Q: The target is a bacterial beta-hydroxyacyl-[acyl-carrier-protein] dehydratase subunit: MNSGDTLTLELPKVTRSTLALYAGASGDHNPVHIDIDACTAVGIPDVFAHGMLSMAYLGRLLTNYVAQERIRSYNVRFSAITPVNSTPSCTGTVVKVENGLAHLDLTVTLPDGTVTLQGSAVVTAN

The starting antibody Fv, with heavy (HC) and light (LC) chains each numbered sequentially, is: VH: QVQLVQSGAEVKKPGASVKVSCKAFGYTFTDYVIHWVRQAPGQGLEWVGWIYPDSGRTNYAQKFQGRVTMTRDTSISTAYMELSRLRSDDTAVYYCARSKGYPPILSIWGQGTMVTVSS VL: DIQMTQSPSSVSASVGDRVTIACRASESIGHKLNWYQQRPGKAPQLLIYAADILQSGVPSRFSGSGSGTDFTLTINSLQPEDFATYYCQQYDLLPVTFGGGTKLEIK

Co-folded model of the target and the binder:
Amino acid sequence: MNSGDTLTLELPKVTRSTLALYAGASGDHNPVHIDIDACTAVGIPDVFAHGMLSMAYLGRLLTNYVAQERIRSYNVRFSAITPVNSTPSCTGTVVKVENGLAHLDLTVTLPDGTVTLQGSAVVTAN
Amino acid sequence: QVQLVQSGAEVKKPGASVKVSCKAFGYTFTDYVIHWVRQAPGQGLEWVGWIYPDSGRTNYAQKFQGRVTMTRDTSISTAYMELSRLRSDDTAVYYCARSKGYPPILSIWGQGTMVTVSS
Amino acid sequence: DIQMTQSPSSVSASVGDRVTIACRASESIGHKLNWYQQRPGKAPQLLIYAADILQSGVPSRFSGSGSGTDFTLTINSLQPEDFATYYCQQYDLLPVTFGGGTKLEIK
């Protein structure tokens, strides 16, 4: 990996069916991911993706480009909600390579440019 | 090319109602929340409420509850805000704005509609 | 309601200066704070969301920082087009509330 290299992953639409299946599989049954009436009761217009679903996609971005054993650190920060029916994309950028380690900035973005996750990773450069 | 275009200026008497329109261009209207924000002359910004065009669901600031109605017509990609029982302190520029996702992160703004309430 | 206090209410500066504008929330809002620029006679424009994320198309001389109750907008190397009023806005709790604004004037 070299400074300025980019990693990309385009994701399918996060449908209501996707959220229902993920709620079942993950065991995270928080009503804000499932029930629009529960959302509107607390001032949220509609259901939205679990944060961990988006984090898993960003993790998949890394493992698409590097073997898992090369990942030395992986950190993420949630910065915005992923609304139902969004089509997120994951991007990584190698910001520097030092001492055999590549340092990456990671983001998940929506088509309108909204950053939903920010993260960083350190991987072995080869 | 993503833009919100609002209806023209209005002059009203106290006790009347006004309905401001906000037409969306260049994106899927039902995918984004529309917020309404007003600004009295020389003053700061005040949130009025939101409408989600997909469901028609709304949330109004308590100050406006009972006087404001937000609606939409998805066939023409247009949101509306109607404010009733107008008084002179409702004189303001009324903006519609599209949020990024659901939180009011207001990335796209209409040009504003001046509403003047005077006898 | 969460009250947002901006300081200063106005500031005079010259092109090329560094300017900082402060915003304080009456209770913790995490990082759920936006910054807007409003030029005279124009609608507000989003500069920064989630305290420190630059909106697409906004020049890199703008930056945001802070979390909890205390937030800062910084403009490095002020340009002629930056003379405007700046508003902070929280989105942690409804109703949405804005700061009172900071007017940035040419010296």

A: All structures and binding outcomes here are computed predictions, not measurements.

Q: Does HC p.Arg57Gln/LC p.Ile53Asn improve binding, or is it a liability? HC Arg57 salt-bridges target Asp37, hydrogen-bonds to Thr40 and touches Ile36; LC Ile53 rests against target Val115 and Gln118.

A: It's a major predicted liability. No reliable pose emerges, possibly because a charge pair and a hydrophobic contact disappear together.

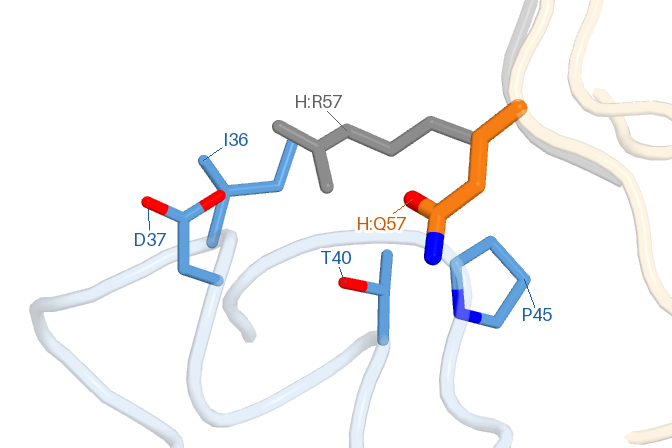
HC p.Arg57Gln overlaid on the earlier pose, old side chain gray and new orange, with target Ile36, Asp37 and Thr40 in blue. Each close-up shows one of several predicted models, with close polar atoms joined by dashes; only those that persist from model to model count as bonds in the text.

Q: Tell me whether HC p.Trp50Val/LC p.Ile53Thr gains or loses affinity. HC Trp50 covers target Gly43, Ile44 and Pro45.

A: It loses much of its predicted affinity, and its placement is uncertain. Valine probably cannot span that stretch, while threonine offers less nonpolar surface than isoleucine.

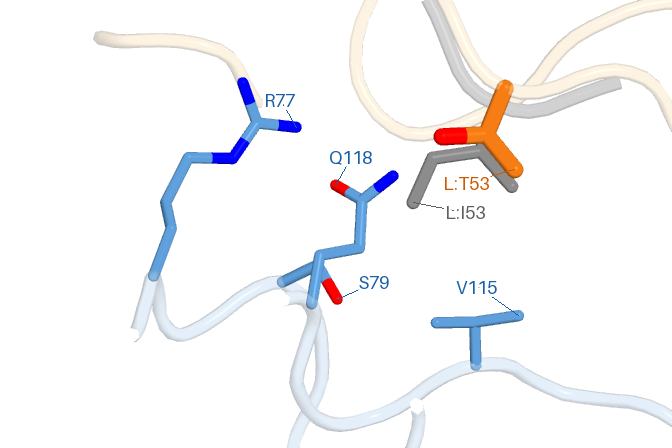
LC p.Ile53Thr overlaid on the earlier pose, near target Val115 and Gln118.

Q: Is binding better after HC p.Arg98Asn/LC p.Ile53Ser? HC Arg98, in CDR-H3, only grazes target Asp112.

A: No, it's predicted to be far worse, with no dependable pose. Every polar replacement of LC Ile53 fares badly, suggesting a hydrophobic preference, but each comes with another swap.

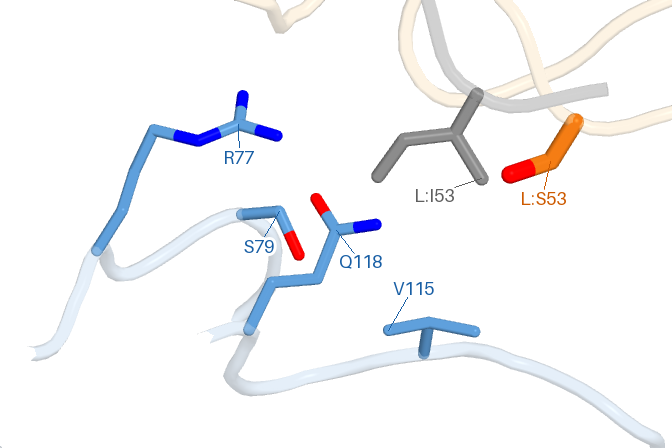
LC p.Ile53Ser beside target Val115 and Gln118.

Q: Does HC p.Tyr52Thr/p.Tyr102Gln help or hurt? HC Tyr52 meets target Pro45 and Asp46. HC Tyr102 nestles among target Ile44, Pro45, Asp46, Phe48, Ile81 and Pro83, hydrogen-bonding to the Val47 and Val84 backbone.

A: It hurts modelled binding severely. The mutant finds no convincing position, plausibly because small polar groups cannot replace two aromatic rings.

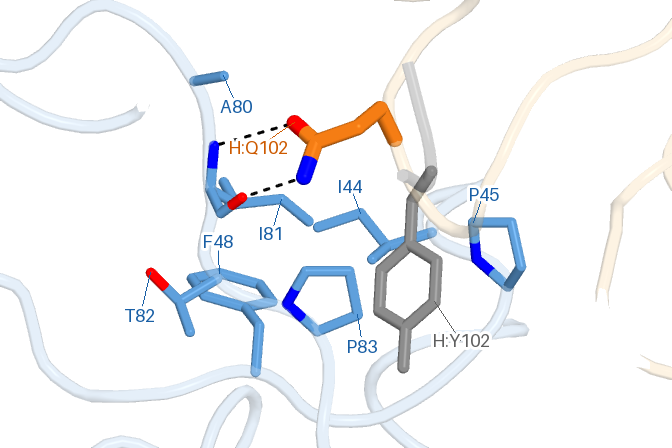
HC p.Tyr102Gln with target Ile44, Phe48, Ile81 and Pro83.

Q: Does HC p.Trp50Ile/p.Tyr102Lys gain or lose affinity? Both original rings touch target Ile44 and Pro45.

A: Predicted affinity falls sharply, leaving the pose unresolved. Lysine would bring charge into a largely nonpolar patch, and isoleucine lacks tryptophan's broad face.

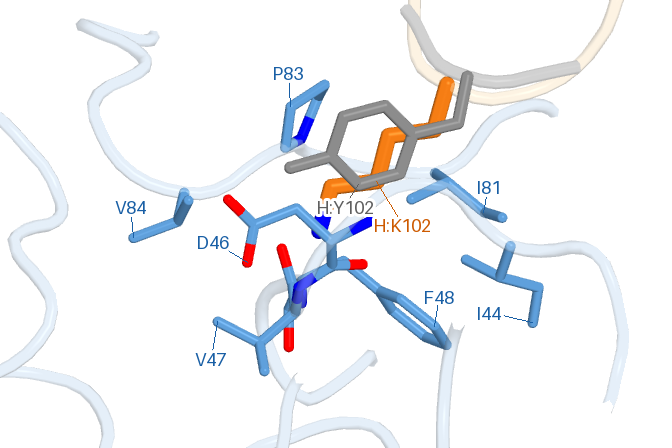
HC p.Tyr102Lys overlaid on the earlier pose, among target Ile44, Phe48 and Pro83.

Q: Is binding better after HC p.Asp54Val/p.Arg57Met? In CDR-H2, Asp54 lies near the like-charged target Asp46, while Arg57 pairs with target Asp37.

A: No, it's computed to be much worse, without a trustworthy pose. Any relief from repulsion seems outweighed by losing the salt bridge.

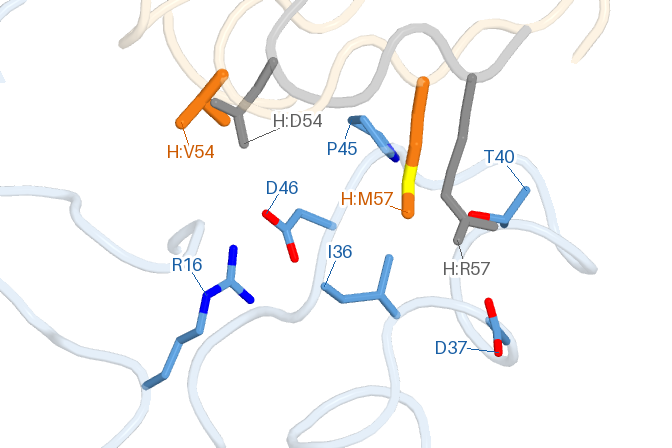
HC p.Asp54Val/p.Arg57Met with target Asp37, Thr40 and Asp46.

Q: Is HC p.Tyr32Leu/p.Tyr102Trp an improvement or a liability? HC Tyr32 leans on target Asp112, and HC Tyr102 bonds to target backbone.

A: It's a predicted liability. HC Leu32 scarcely reaches Asp112, and HC Trp102 keeps most packing but loses target Phe48 and the backbone bonds. HC Trp50 and Tyr52 also shed contacts. Either swap could be responsible.

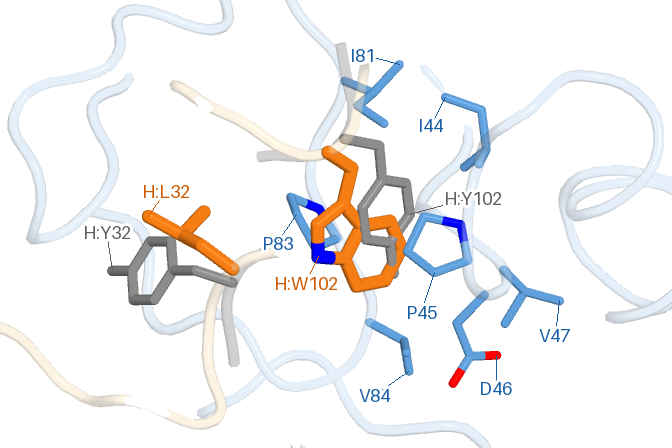
HC p.Tyr32Leu/p.Tyr102Trp with target Ile44, Pro45, Ile81 and Pro83.

Q: Tell me whether HC p.Asp54Tyr/p.Lys100Asn gains or loses affinity. HC Asp54 neighbors target Asp46; HC Lys100 lies against target Thr114.

A: It gains predicted affinity and becomes the current lead. HC Tyr54 brushes target Arg16 and Asp46, and HC Asn100 adds a hydrogen bond to Thr114. That bond or reduced repulsion could explain it.

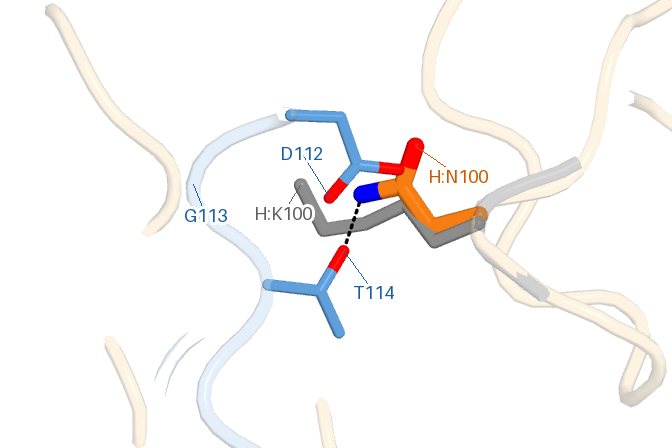
HC p.Lys100Asn beside target Asp112, Gly113 and Thr114.

Q: Is binding better after HC p.Val33Ile/p.Arg57His? HC Val33 touches target Pro45, and HC Arg57 still holds target Asp37 and Thr40.

A: No, it's expected to be far weaker, and no clear pose forms. Shorter, mostly neutral histidine probably cannot keep the salt bridge, and isoleucine may crowd Pro45.

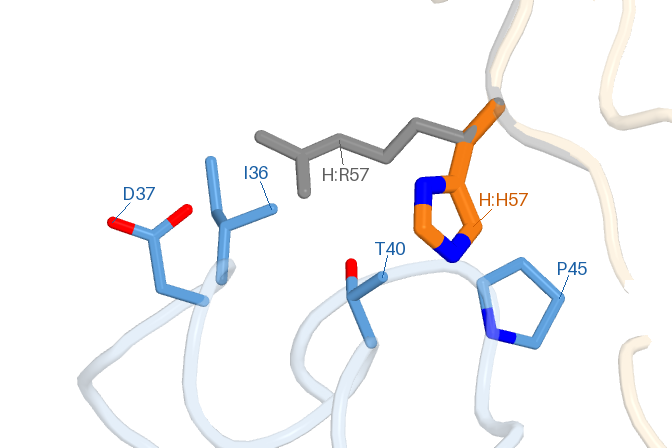
HC p.Arg57His overlaid on the earlier pose, near target Asp37 and Thr40.

Q: Does HC p.Asn100Lys/LC p.Tyr91Asp help or hurt? HC Asn100 bonds to target Thr114; LC Tyr91 skims target Ser79.

A: It helps predicted binding, so both swaps enter the current lead. The restored lysine touches Thr114 without the hydrogen bond, and LC Asp91 makes no lasting target contact. The contacts don't explain this gain.

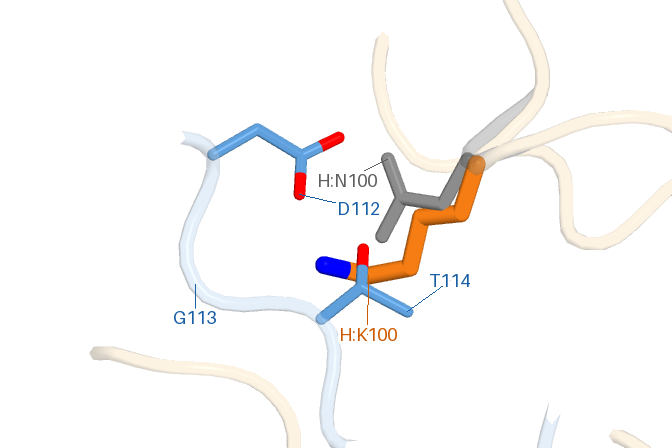
HC p.Asn100Lys beside target Asp112, Gly113 and Thr114.

Q: Does affinity rise or fall with HC p.Tyr32Asn/LC p.Asp52Trp? HC Tyr32 contacts target Asp112, and LC Asp52 salt-bridges target Arg77.

A: Computed affinity falls steeply. HC Asn32 loses steady contact, while LC Trp52 lies against Arg77 and hydrogen-bonds to target Gln118. New contacts, including some elsewhere, apparently cannot offset the lost charge pair and reduced packing, which extends to HC Trp50.

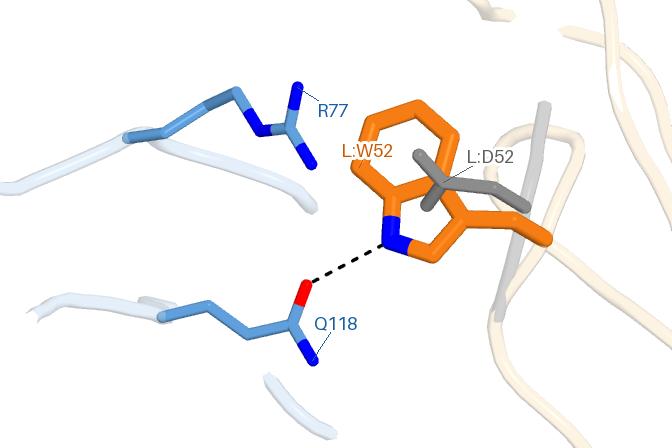
LC p.Asp52Trp with target Arg77 and Gln118.

Q: Is binding better after HC p.Gly101Met/LC p.Leu94Val? HC Gly101 just reaches target Pro83; LC Leu94 touches target Gly43.

A: No, it's predicted to be much worse. LC Val94 keeps Gly43, and HC Met101 meets target Pro45, Asp46, Phe48 and Pro83. However, the binder shifts, and HC Trp50, Arg57 and Tyr102 lose contacts, suggesting that methionine's bulk displaces them.

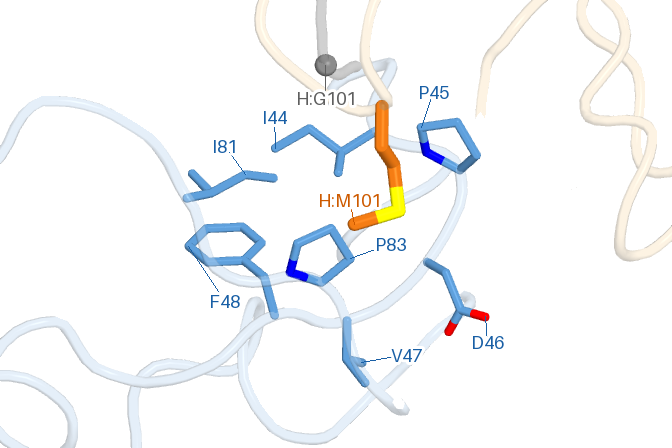
HC p.Gly101Met near target Pro45, Phe48 and Pro83, with the old binder overlaid on the new pose.

Q: Does HC p.Tyr102Trp/p.Pro103Asp improve binding, or is it a liability? HC Tyr102 occupies the patch around target Phe48; HC Pro103 touches target Ile81.

A: It improves modelled binding and becomes the current lead. HC Trp102 keeps the packing and bonds to the backbone of target Asp46 as well as Val47. HC Asp103 contacts target Ala80 and Ile81, hydrogen-bonding to the latter's backbone. Those bonds may explain the gain, though tryptophan's earlier showing suggests its fit depends on context.

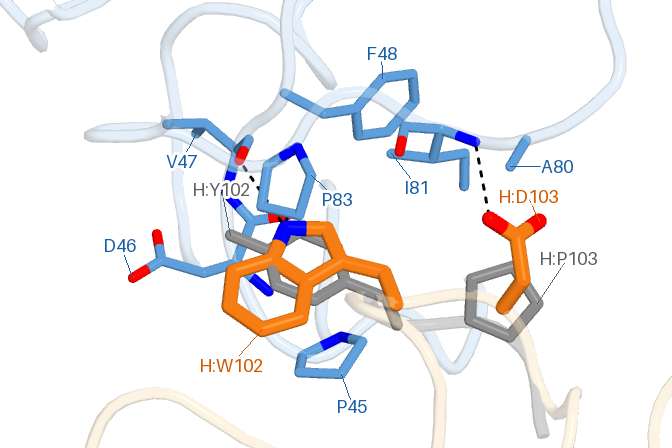
HC p.Tyr102Trp/p.Pro103Asp with target Asp46, Val47, Ala80 and Ile81.

Q: Tell me whether LC p.Tyr49Thr/p.Leu94Ser gains or loses affinity. LC Tyr49, in the framework, hydrogen-bonds to target Val115's backbone; LC Leu94 rests on target Gly43.

A: It loses predicted affinity heavily. LC Thr49 has no stable contact, LC Ser94 only grazes target Val42 and Gly43, and HC Tyr32 and Lys100 lose hydrogen bonds. Both replacements are probably too short.

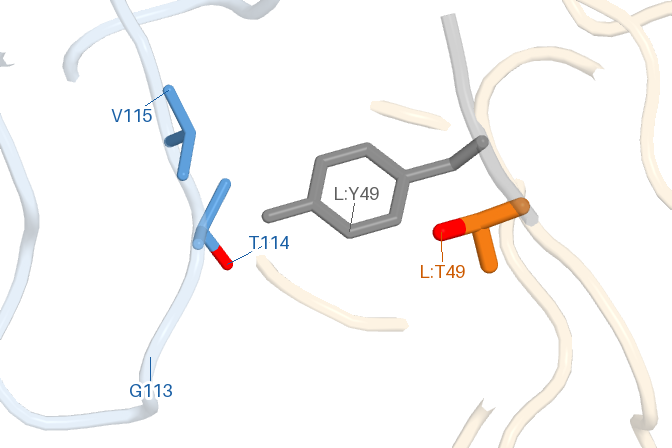
LC p.Tyr49Thr near target Gly113, Thr114 and Val115.

Q: Which design is best overall?

A: The mutant carrying HC p.Asp54Tyr/p.Tyr102Trp/p.Pro103Asp/LC p.Tyr91Asp, predicted to bind far better than the start: VH: QVQLVQSGAEVKKPGASVKVSCKAFGYTFTDYVIHWVRQAPGQGLEWVGWIYPYSGRTNYAQKFQGRVTMTRDTSISTAYMELSRLRSDDTAVYYCARSKGWDPILSIWGQGTMVTVSS VL: DIQMTQSPSSVSASVGDRVTIACRASESIGHKLNWYQQRPGKAPQLLIYAADILQSGVPSRFSGSGSGTDFTLTINSLQPEDFATYYCQQDDLLPVTFGGGTKLEIK

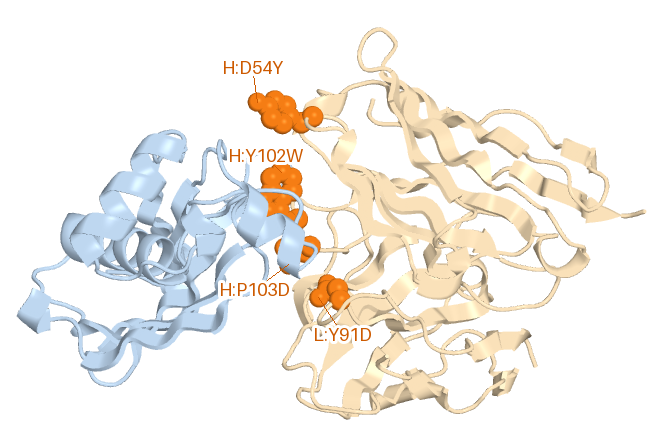
The final complex, target pale blue and binder pale orange, with side chains that differ from the start as orange spheres.

Q: What does this target want from a binder?

A: The predictions favor aromatics at HC 50, 52 and 102 around target Pro45, with HC Trp102 and Asp103 together bonding to target backbone. They favor complementary charges, HC Arg57 against target Asp37 and LC Asp52 against target Arg77, and perhaps a neutral HC 54. HC Tyr32, LC Tyr49 and hydrophobic LC Ile53 and Leu94 appear worth keeping.

Because the swaps come in pairs, individual roles remain inferences. Still, the predictions argue against shrinking those aromatics, breaking either salt bridge, making LC 53 polar or adding bulk at HC Gly101.